# Side-chain swaps in an antibody Fv against a Sinorhizobium HTH psq-type protein

The target is an HTH psq-type domain-containing protein from Sinorhizobium: MPMPNDVAEIASMIRRLEETGMSRKAIAEGANVGASAITRIMLGDAKSPSFRVVNSIKRFYGETFPNADPPQQRFAPGCAPRAGR

The starting Fv, numbered sequentially along each chain: VH: EVQLVQSGAEVKKPGASVKVSCKASGYSFIFSIIHWVRQAPGQGLEWIGGIFIRIDSTVYRRKFQGRVTMTADTSTSTVYMELSSLRSEDTAVYYCARITGYATFDVWGQGTLVTVSS VL: DVQVTQSPSSLSASVGDRVTITCRSSQSLLEDDGISLLSWYLHKPGKAPQLLIYEASNRASGVPDRFSGSGSGTDFTLTISSLQPEDFATYYCMQSSGSTFTFGQGTKVEIK

Predicted complex (target, then binder):
């Protein structure tokens, strides 16, 4: 099984980007990843995204929100293992 | 210091257009997201829309769709909001603001008064 | 569209008073992780709005600790524990849930 904390973290980053008014298409373009990859991550269908996808989303998030606190993981109840605190 | 500096006040007739500028300094403009908010006299704050500058991607509140255009010029670190087919109810102070990763507006321009009168 | 309604619309107070303003949302602003996407702004005529509180209860950088936010879901409160001369202004809550941003109608805090 893929490591769920990387997927949960980038899903939280994508969610925060969406909450600023960005479409998923804009997020995919800004992060230089496929739009289907964004959709699969947000639906919970992405089991093991590549290091390239994970790092591209993290880099885009950090560029967009410099000095932002690290995002807290956001899970729907029952969708992912408990992230701890 | 992070700043957003807006263009000066405008007086327009009904049916005209207005284009307000918002110049950013003190941070990396190309990756920022700028939104526009207005306040008509005696009214509260009203969100208009926003622009993701790097790819010129926009989102507009439905009531402004078709009348508003937001653009950016990265060579001058400036965002523009153009509102067309002006009516008297478009009289307001227009603000640009930077959005944060907490979906809040942390840095605001000083405001631009647009007056629409016959 | 999610609407937010503030109470009261205006109030008169003296320096040193405790001031409480409420904001009620037409839909829950609560996310799965327990965070509510509700923020508070201060606005003075001729000045830009200023962010005070984000995610219902967190003070923005540089905001004095006399400002505090509380609440979750649909009901939120801004409290100013001891009103100062610079605090006479109009206060707005804003929801940022979903794809839009909606401000309350504002609460004007005036000197008594």
């Amino acid at each position: 099984m893929p490591m769920p904390n990387d997927v949960a973290e980038i899903a939280s980053m994508i969610r925060r980007l969406e909450e600023t008014g960005m479409s998923r298409k804009a997020i995919a373009e800004g992060a230089n990843v496929g739009a289907s990859a964004i959709t699969r991550i947000m639906l919970g269908d992405a089991k093991s995204p590549s290091f390239r996808v994970v790092n591209s989303i993290k880099r885009f998030y950090g560029e967009t929100f410099p000095n932002a606190d690290p995002p807290q993981q956001r899970f729907a109840p029952g969708c992912a293992p408990r992230a701890g605190r | 210091e992070v700043q957003l500096v807006q263009s000066g006040a405008e007086v327009k007739k009904p049916g005209a257009s207005v284009k307000v500028s918002c110049k950013a300094s003190g941070y990396s403009f190309i990756f920022s997201i700028i939104h526009w908010v207005r306040q008509a006299p005696g009214q509260g704050l009203e969100w208009i829309g926003g622009i993701f500058i790097r790819i010129d991607s926009t989102v507009y509140r439905r009531k402004f769709q078709g009348r508003v255009t937001m653009t950016a010029d990265t060579s001058t670190s400036t965002v523009y909001m153009e509102l067309s087919s002006l009516r008297s109810e478009d009289t307001a102070v227009y603000y640009c603001a930077r959005i944060t990763g907490y979906a809040t507006f942390d840095v605001w321009g000083q405001g631009t008064l647009v007056t629409v009168s016959s | 569209d999610v609407q937010v309604t503030q109470s009261p619309s205006s109030l008169s107070a003296s320096v040193g008073d405790r001031v409480t303003i409420t904001c009620r949302s037409s839909q829950s602003l609560l996310e799965d992780d327990g965070i509510s996407l509700l923020s508070w702004y201060l606005h003075k005529p001729g000045k830009a709005p200023q962010l005070l509180i984000y995610e219902a209860s967190n003070r923005a950088s540089g905001v004095p600790d006399r400002f505090s936010g509380s609440g979750s879901g649909t009901d939120f409160t801004l409290t100013i524990s001891s009103l100062q001369p610079e605090d006479f202004a109009t206060y707005y809550c804003m929801q940022s849930s979903g794809s839009t941003f909606t401000f309350g109608q504002g609460t004007k805090v005036e000197i008594k």

All structures and binding outcomes here are computed predictions, and none comes from an assay.

## Heavy-chain G101→Q

With heavy-chain G101→Q, the binder is predicted to hold the target far more firmly. Glycine only grazes target R16 and F65. Glutamine lies against target F65 and A68, and its backbone hydrogen-bonds to target R16. The likely benefit is a side chain long enough to fill space that glycine leaves empty. This candidate becomes the running best.

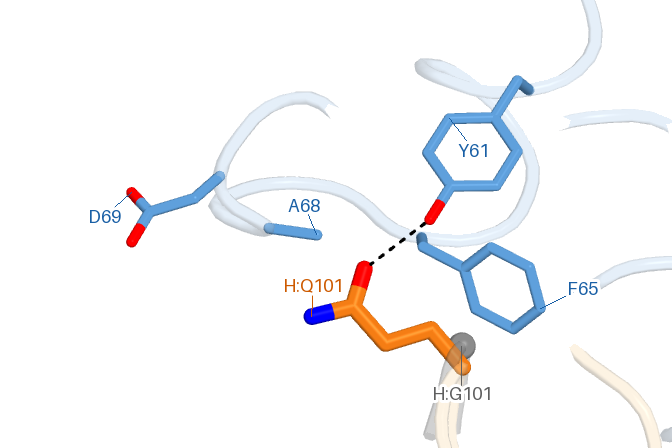
Heavy-chain G101→Q, with the old side chain gray, the new one orange, and target Y61, F65, A68 and D69 blue. These views use one predicted model apiece and draw its polar contacts as dashes; a bond that most other predictions lack is treated as absent in the text.

## Heavy-chain I99→S and light-chain I35→Y

The candidate with heavy-chain I99→S and light-chain I35→Y is modelled to bind far less tightly than the running best. Beforehand, heavy-chain I99 rests on target T20, and light-chain I35 skims target R74. The variant cannot be placed reliably, so its contacts are unknown. Lost hydrophobic packing at target T20 is a plausible cause, but so is the bulky tyrosine. Both swaps are dropped.

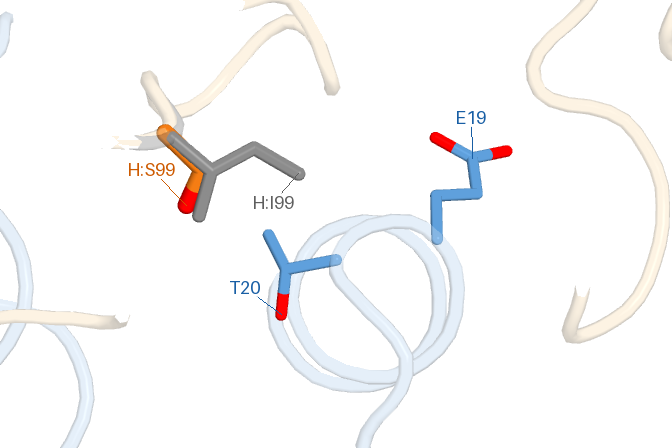
Heavy-chain I99→S laid onto the earlier design's pose, with target E19 and T20.

## Heavy-chain F31→S and T104→V

Computed against the running best, heavy-chain F31→S with T104→V is positive for binding. The phenylalanine leans on target E63, whereas serine hydrogen-bonds to that residue's backbone and touches target P66. Heavy-chain R54 and I55 also gain contact with target E63 and F60, respectively.

A small polar side chain may let the loops settle closer to this helix end. Neither residue at heavy-chain 104 makes a steady contact here, though valine could still contribute. Both swaps join the running best.

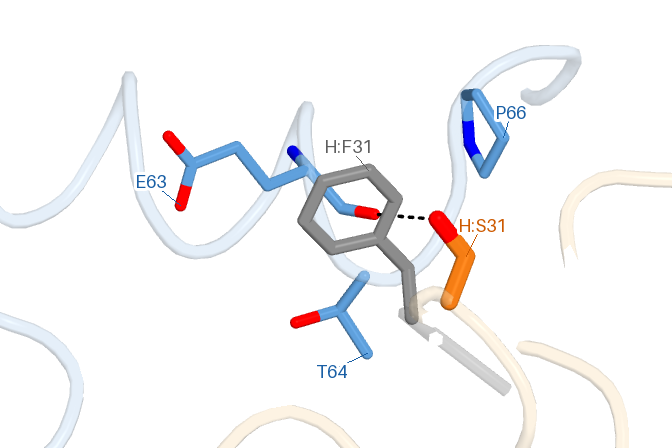
Heavy-chain F31→S with target E63, T64 and P66.

## Light-chain L37→W and E55→I

For the binder carrying light-chain L37→W and E55→I, predicted association is disfavored relative to the running best. Tryptophan keeps leucine's contact with target E19 and also reaches target R16, but isoleucine gives up glutamate's salt bridge to that arginine.

The binder shifts, and despite some new contacts, heavy-chain Q101 loses hydrogen bonds to target R16 and Y61, while light-chain D33 loses its salt bridge to target R74. The added bulk probably fails to repay these polar losses. Neither swap is kept.

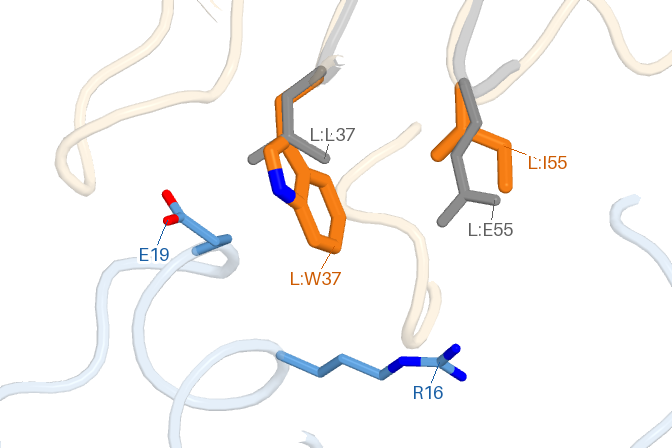
Light-chain L37→W and E55→I with target R16 and E19, the old binder laid onto the new pose.

## Light-chain E31→N and S99→G

With light-chain E31→N and S99→G, the binder is expected to grip the target more firmly. The glutamate forms salt bridges with target R15 and R74 but sits near the like-charged target E19. Asparagine stays against target R15 and hydrogen-bonds to E19. Glycine gives up serine's hydrogen bond to the target E18 backbone.

The pose moves, bringing light-chain D32 onto target R15, light-chain D33 to target S12, and heavy-chain Y102 onto target P71. A shorter side chain may fit better beside target E19, although the effects of the swaps cannot be separated. Both enter the running best.

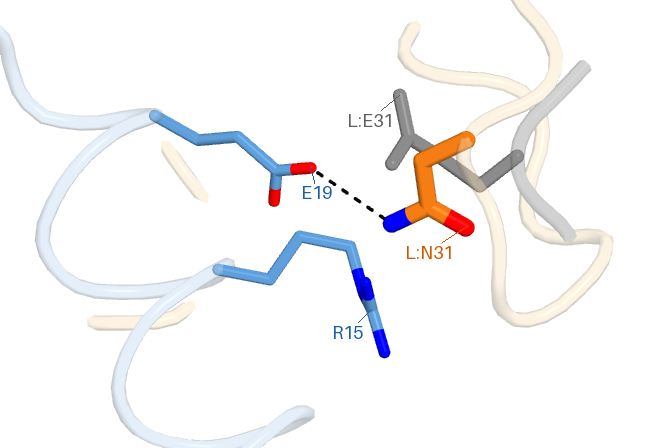
Light-chain E31→N with target R15 and E19, the old binder laid onto the new pose.

## Heavy-chain Q101→R and light-chain N31→D

The candidate with heavy-chain Q101→R and light-chain N31→D is predicted to bind about as tightly as the running best. Like glutamine, arginine reaches target Y61, F65 and A68. Aspartate trades the hydrogen bond to target E19 for an unfavorable charge pairing, but gains a salt bridge to target R16, which light-chain E55 loses. These changes may cancel out, and the running best stands.

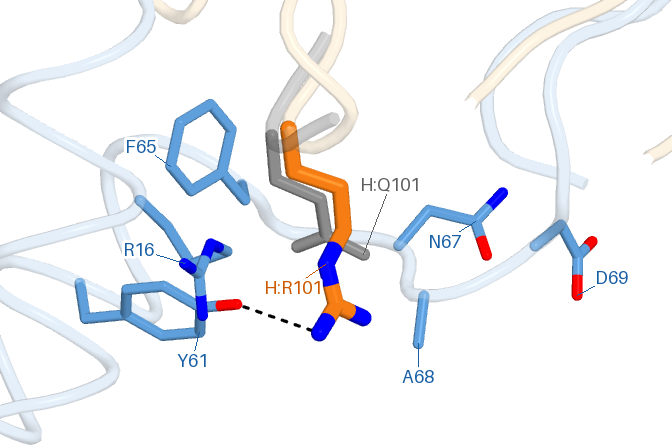
Heavy-chain Q101→R with target R16, Y61, F65, N67, A68 and D69.

## Heavy-chain Y102→N and light-chain F101→L

Heavy-chain Y102→N with light-chain F101→L computes as flat for binding. Tyrosine lies across target R16, P70 and P71, while asparagine merely brushes R16. Leucine loses phenylalanine's contact with target T20, and the pose shifts. The contacts don't explain why removing both rings costs so little. Neither swap is carried forward.

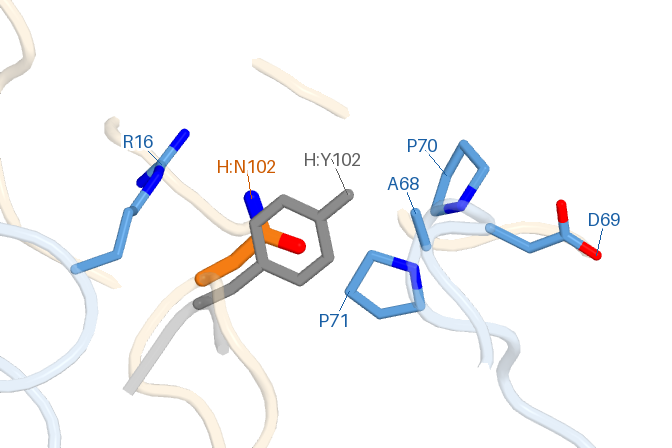
Heavy-chain Y102→N with target R16, A68, D69, P70 and P71.

## Heavy-chain T100→N

For the binder carrying heavy-chain T100→N, modelled association is on par with the running best. Both residues only graze target T20 and F65, suggesting a peripheral position. The binder shifts, losing packing around target P71 while gaining some at target T20 and F60. Threonine stays.

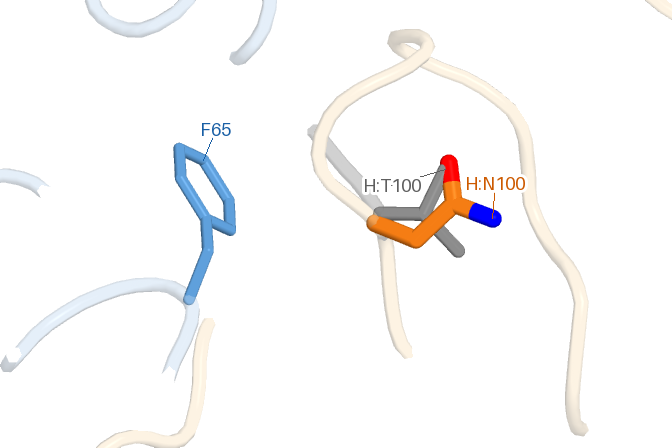
Heavy-chain T100→N with target F65, the old binder laid onto the new pose.

## Heavy-chain I99→T and light-chain N31→E

With heavy-chain I99→T and light-chain N31→E, the predicted hold on the target is far weaker. In the running best, the isoleucine meets target T20 and the asparagine hydrogen-bonds to target E19. No trustworthy pose emerges for the variant.

Glutamate could bring back repulsion from target E19. However, this large drop and the earlier one both involve a smaller, polar residue at heavy-chain 99, which implicates that position without isolating it. The pair is discarded.

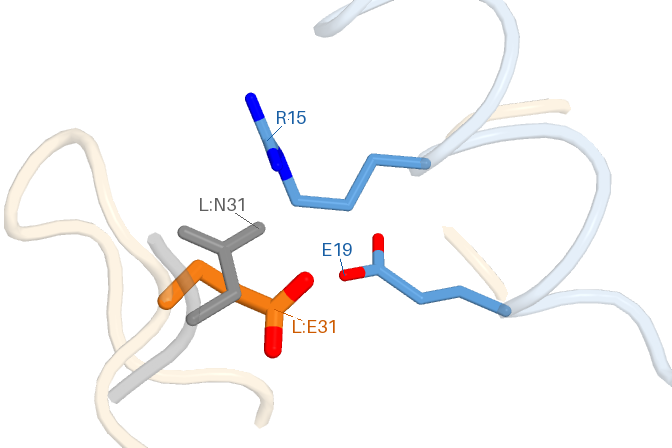
Light-chain N31→E laid onto the earlier design's pose, with target R15 and E19.

## Light-chain N31→S

The light-chain N31→S candidate is expected to bind about as tightly as the running best. Serine hardly reaches target E19, losing asparagine's hydrogen bond there and its contact with target R15. That hydrogen bond therefore looks dispensable, and being short may matter more. Asparagine is retained.

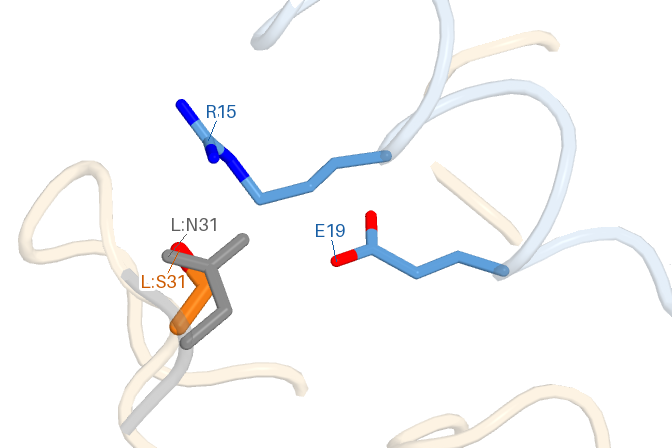
Light-chain N31→S with target R15 and E19.

## Light-chain G99→L

Computed against the running best, light-chain G99→L is neutral for binding. Glycine skims target E18, E19 and G21, whereas leucine settles against target G21 and M22. There appears to be room for a larger side chain, but little reward for filling it. Glycine stays.

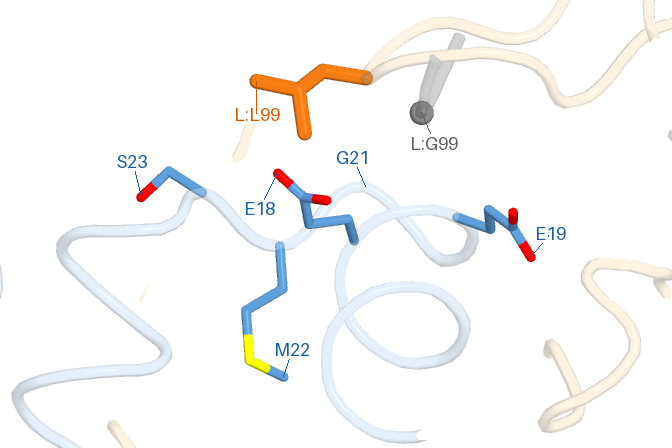
Light-chain G99→L with target E18, E19, G21, M22 and S23.

## Heavy-chain Q101→E and light-chain S36→N

For the binder carrying heavy-chain Q101→E and light-chain S36→N, predicted association roughly matches the running best. In a shifted pose, glutamate lacks glutamine's hydrogen bonds but rests on target F65 and A68. Light-chain 36 has no lasting contact either way. Since glutamine, arginine and glutamate fare alike, packing at heavy-chain 101 probably matters more than charge. Neither swap is adopted.

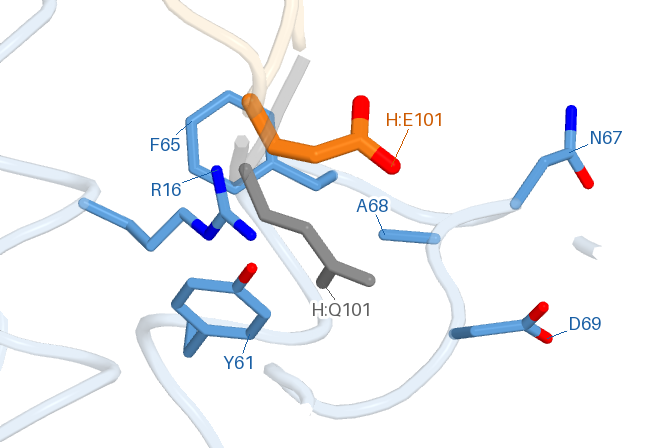
Heavy-chain Q101→E with target R16, Y61, F65, N67, A68 and D69.

## Light-chain Y54→P

With light-chain Y54→P, the modelled binder holds the target about as firmly. This framework tyrosine touches target P71, and proline does not. As the pose moves, heavy-chain Y102 and light-chain L51 also leave target P71, while light-chain I35 meets target R74. This target loop seems to allow alternative arrangements. Tyrosine is kept.

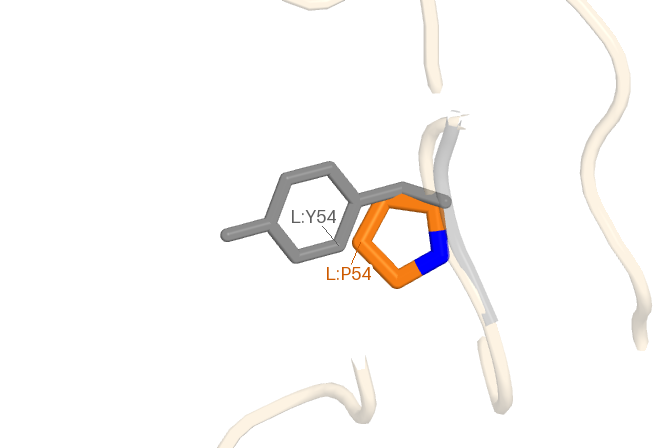
Light-chain Y54→P, the old binder laid onto the new pose, with no target residue close enough to draw.

## Heavy-chain R54→K and light-chain S96→V

The candidate with heavy-chain R54→K and light-chain S96→V is predicted to bind about as tightly as the running best. Lysine preserves the salt bridge to target E63, as suits a swap that conserves charge. Valine sits more fully against target E19 than serine does, without evident benefit. The running best is unchanged.

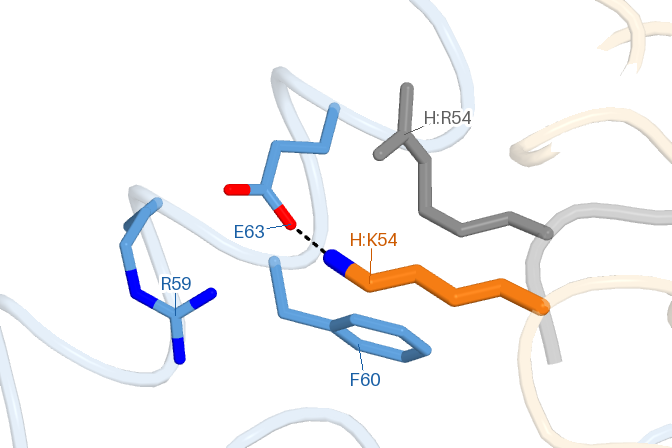
Heavy-chain R54→K with target R59, F60 and E63.

## Heavy-chain D106→Q

Heavy-chain D106→Q computes as flat for binding. Aspartate lightly brushes target P71, Q72 and Q73, and glutamine finds no steady partner. The binder shifts, losing polar contacts to target E63 and adding packing at target T20 and R74, perhaps an even trade. Aspartate stays.

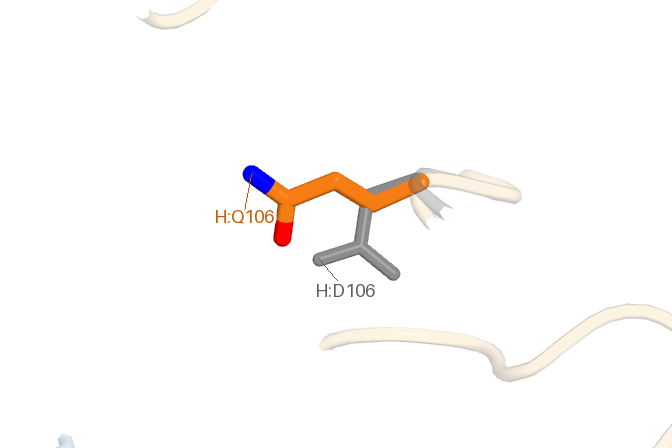
Heavy-chain D106→Q, the old binder laid onto the new pose, with no target residue close enough to draw.

## What this target wants from a binder

The top-ranked design carries heavy-chain F31→S, G101→Q and T104→V with light-chain E31→N and S99→G. It is predicted to bind far better than the start, with a confidently modelled interface.

Its sequence: VH: EVQLVQSGAEVKKPGASVKVSCKASGYSFISSIIHWVRQAPGQGLEWIGGIFIRIDSTVYRRKFQGRVTMTADTSTSTVYMELSSLRSEDTAVYYCARITQYAVFDVWGQGTLVTVSS VL: DVQVTQSPSSLSASVGDRVTITCRSSQSLLNDDGISLLSWYLHKPGKAPQLLIYEASNRASGVPDRFSGSGSGTDFTLTISSLQPEDFATYYCMQSSGGTFTFGQGTKVEIK

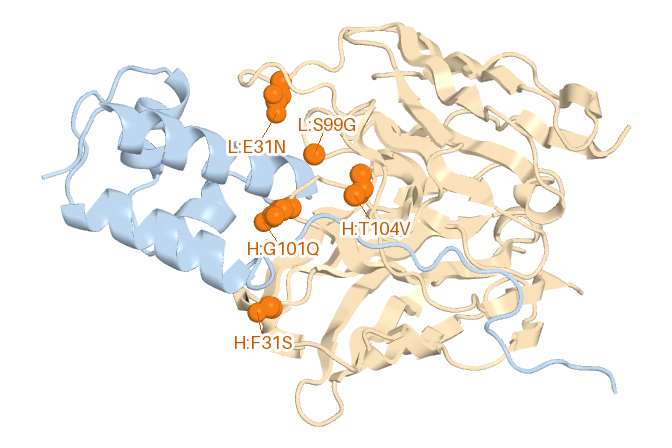
The whole final complex, target pale blue and binder pale orange, with side chains that differ from the start as orange spheres.

The predictions most clearly favor a long side chain at heavy-chain 101, reaching target F65 and A68. From paired swaps, they also favor hydrophobic isoleucine at heavy-chain 99 against target T20, and a small hydrogen-bonding residue at heavy-chain 31 beside target E63. Heavy-chain H35 and F52 also meet target T20, though neither is varied.

On the light chain, the predictions favor a short polar residue at 31 near target E19, with acidic light-chain D32, D33 and E55 facing target R15 and R16. Packing around target P71 appears more negotiable.

The choices to avoid are glycine at heavy-chain 101 and, on paired evidence only, small polar residues at heavy-chain 99, glutamate at light-chain 31, and tryptophan at light-chain 37 combined with loss of the light-chain E55 salt bridge.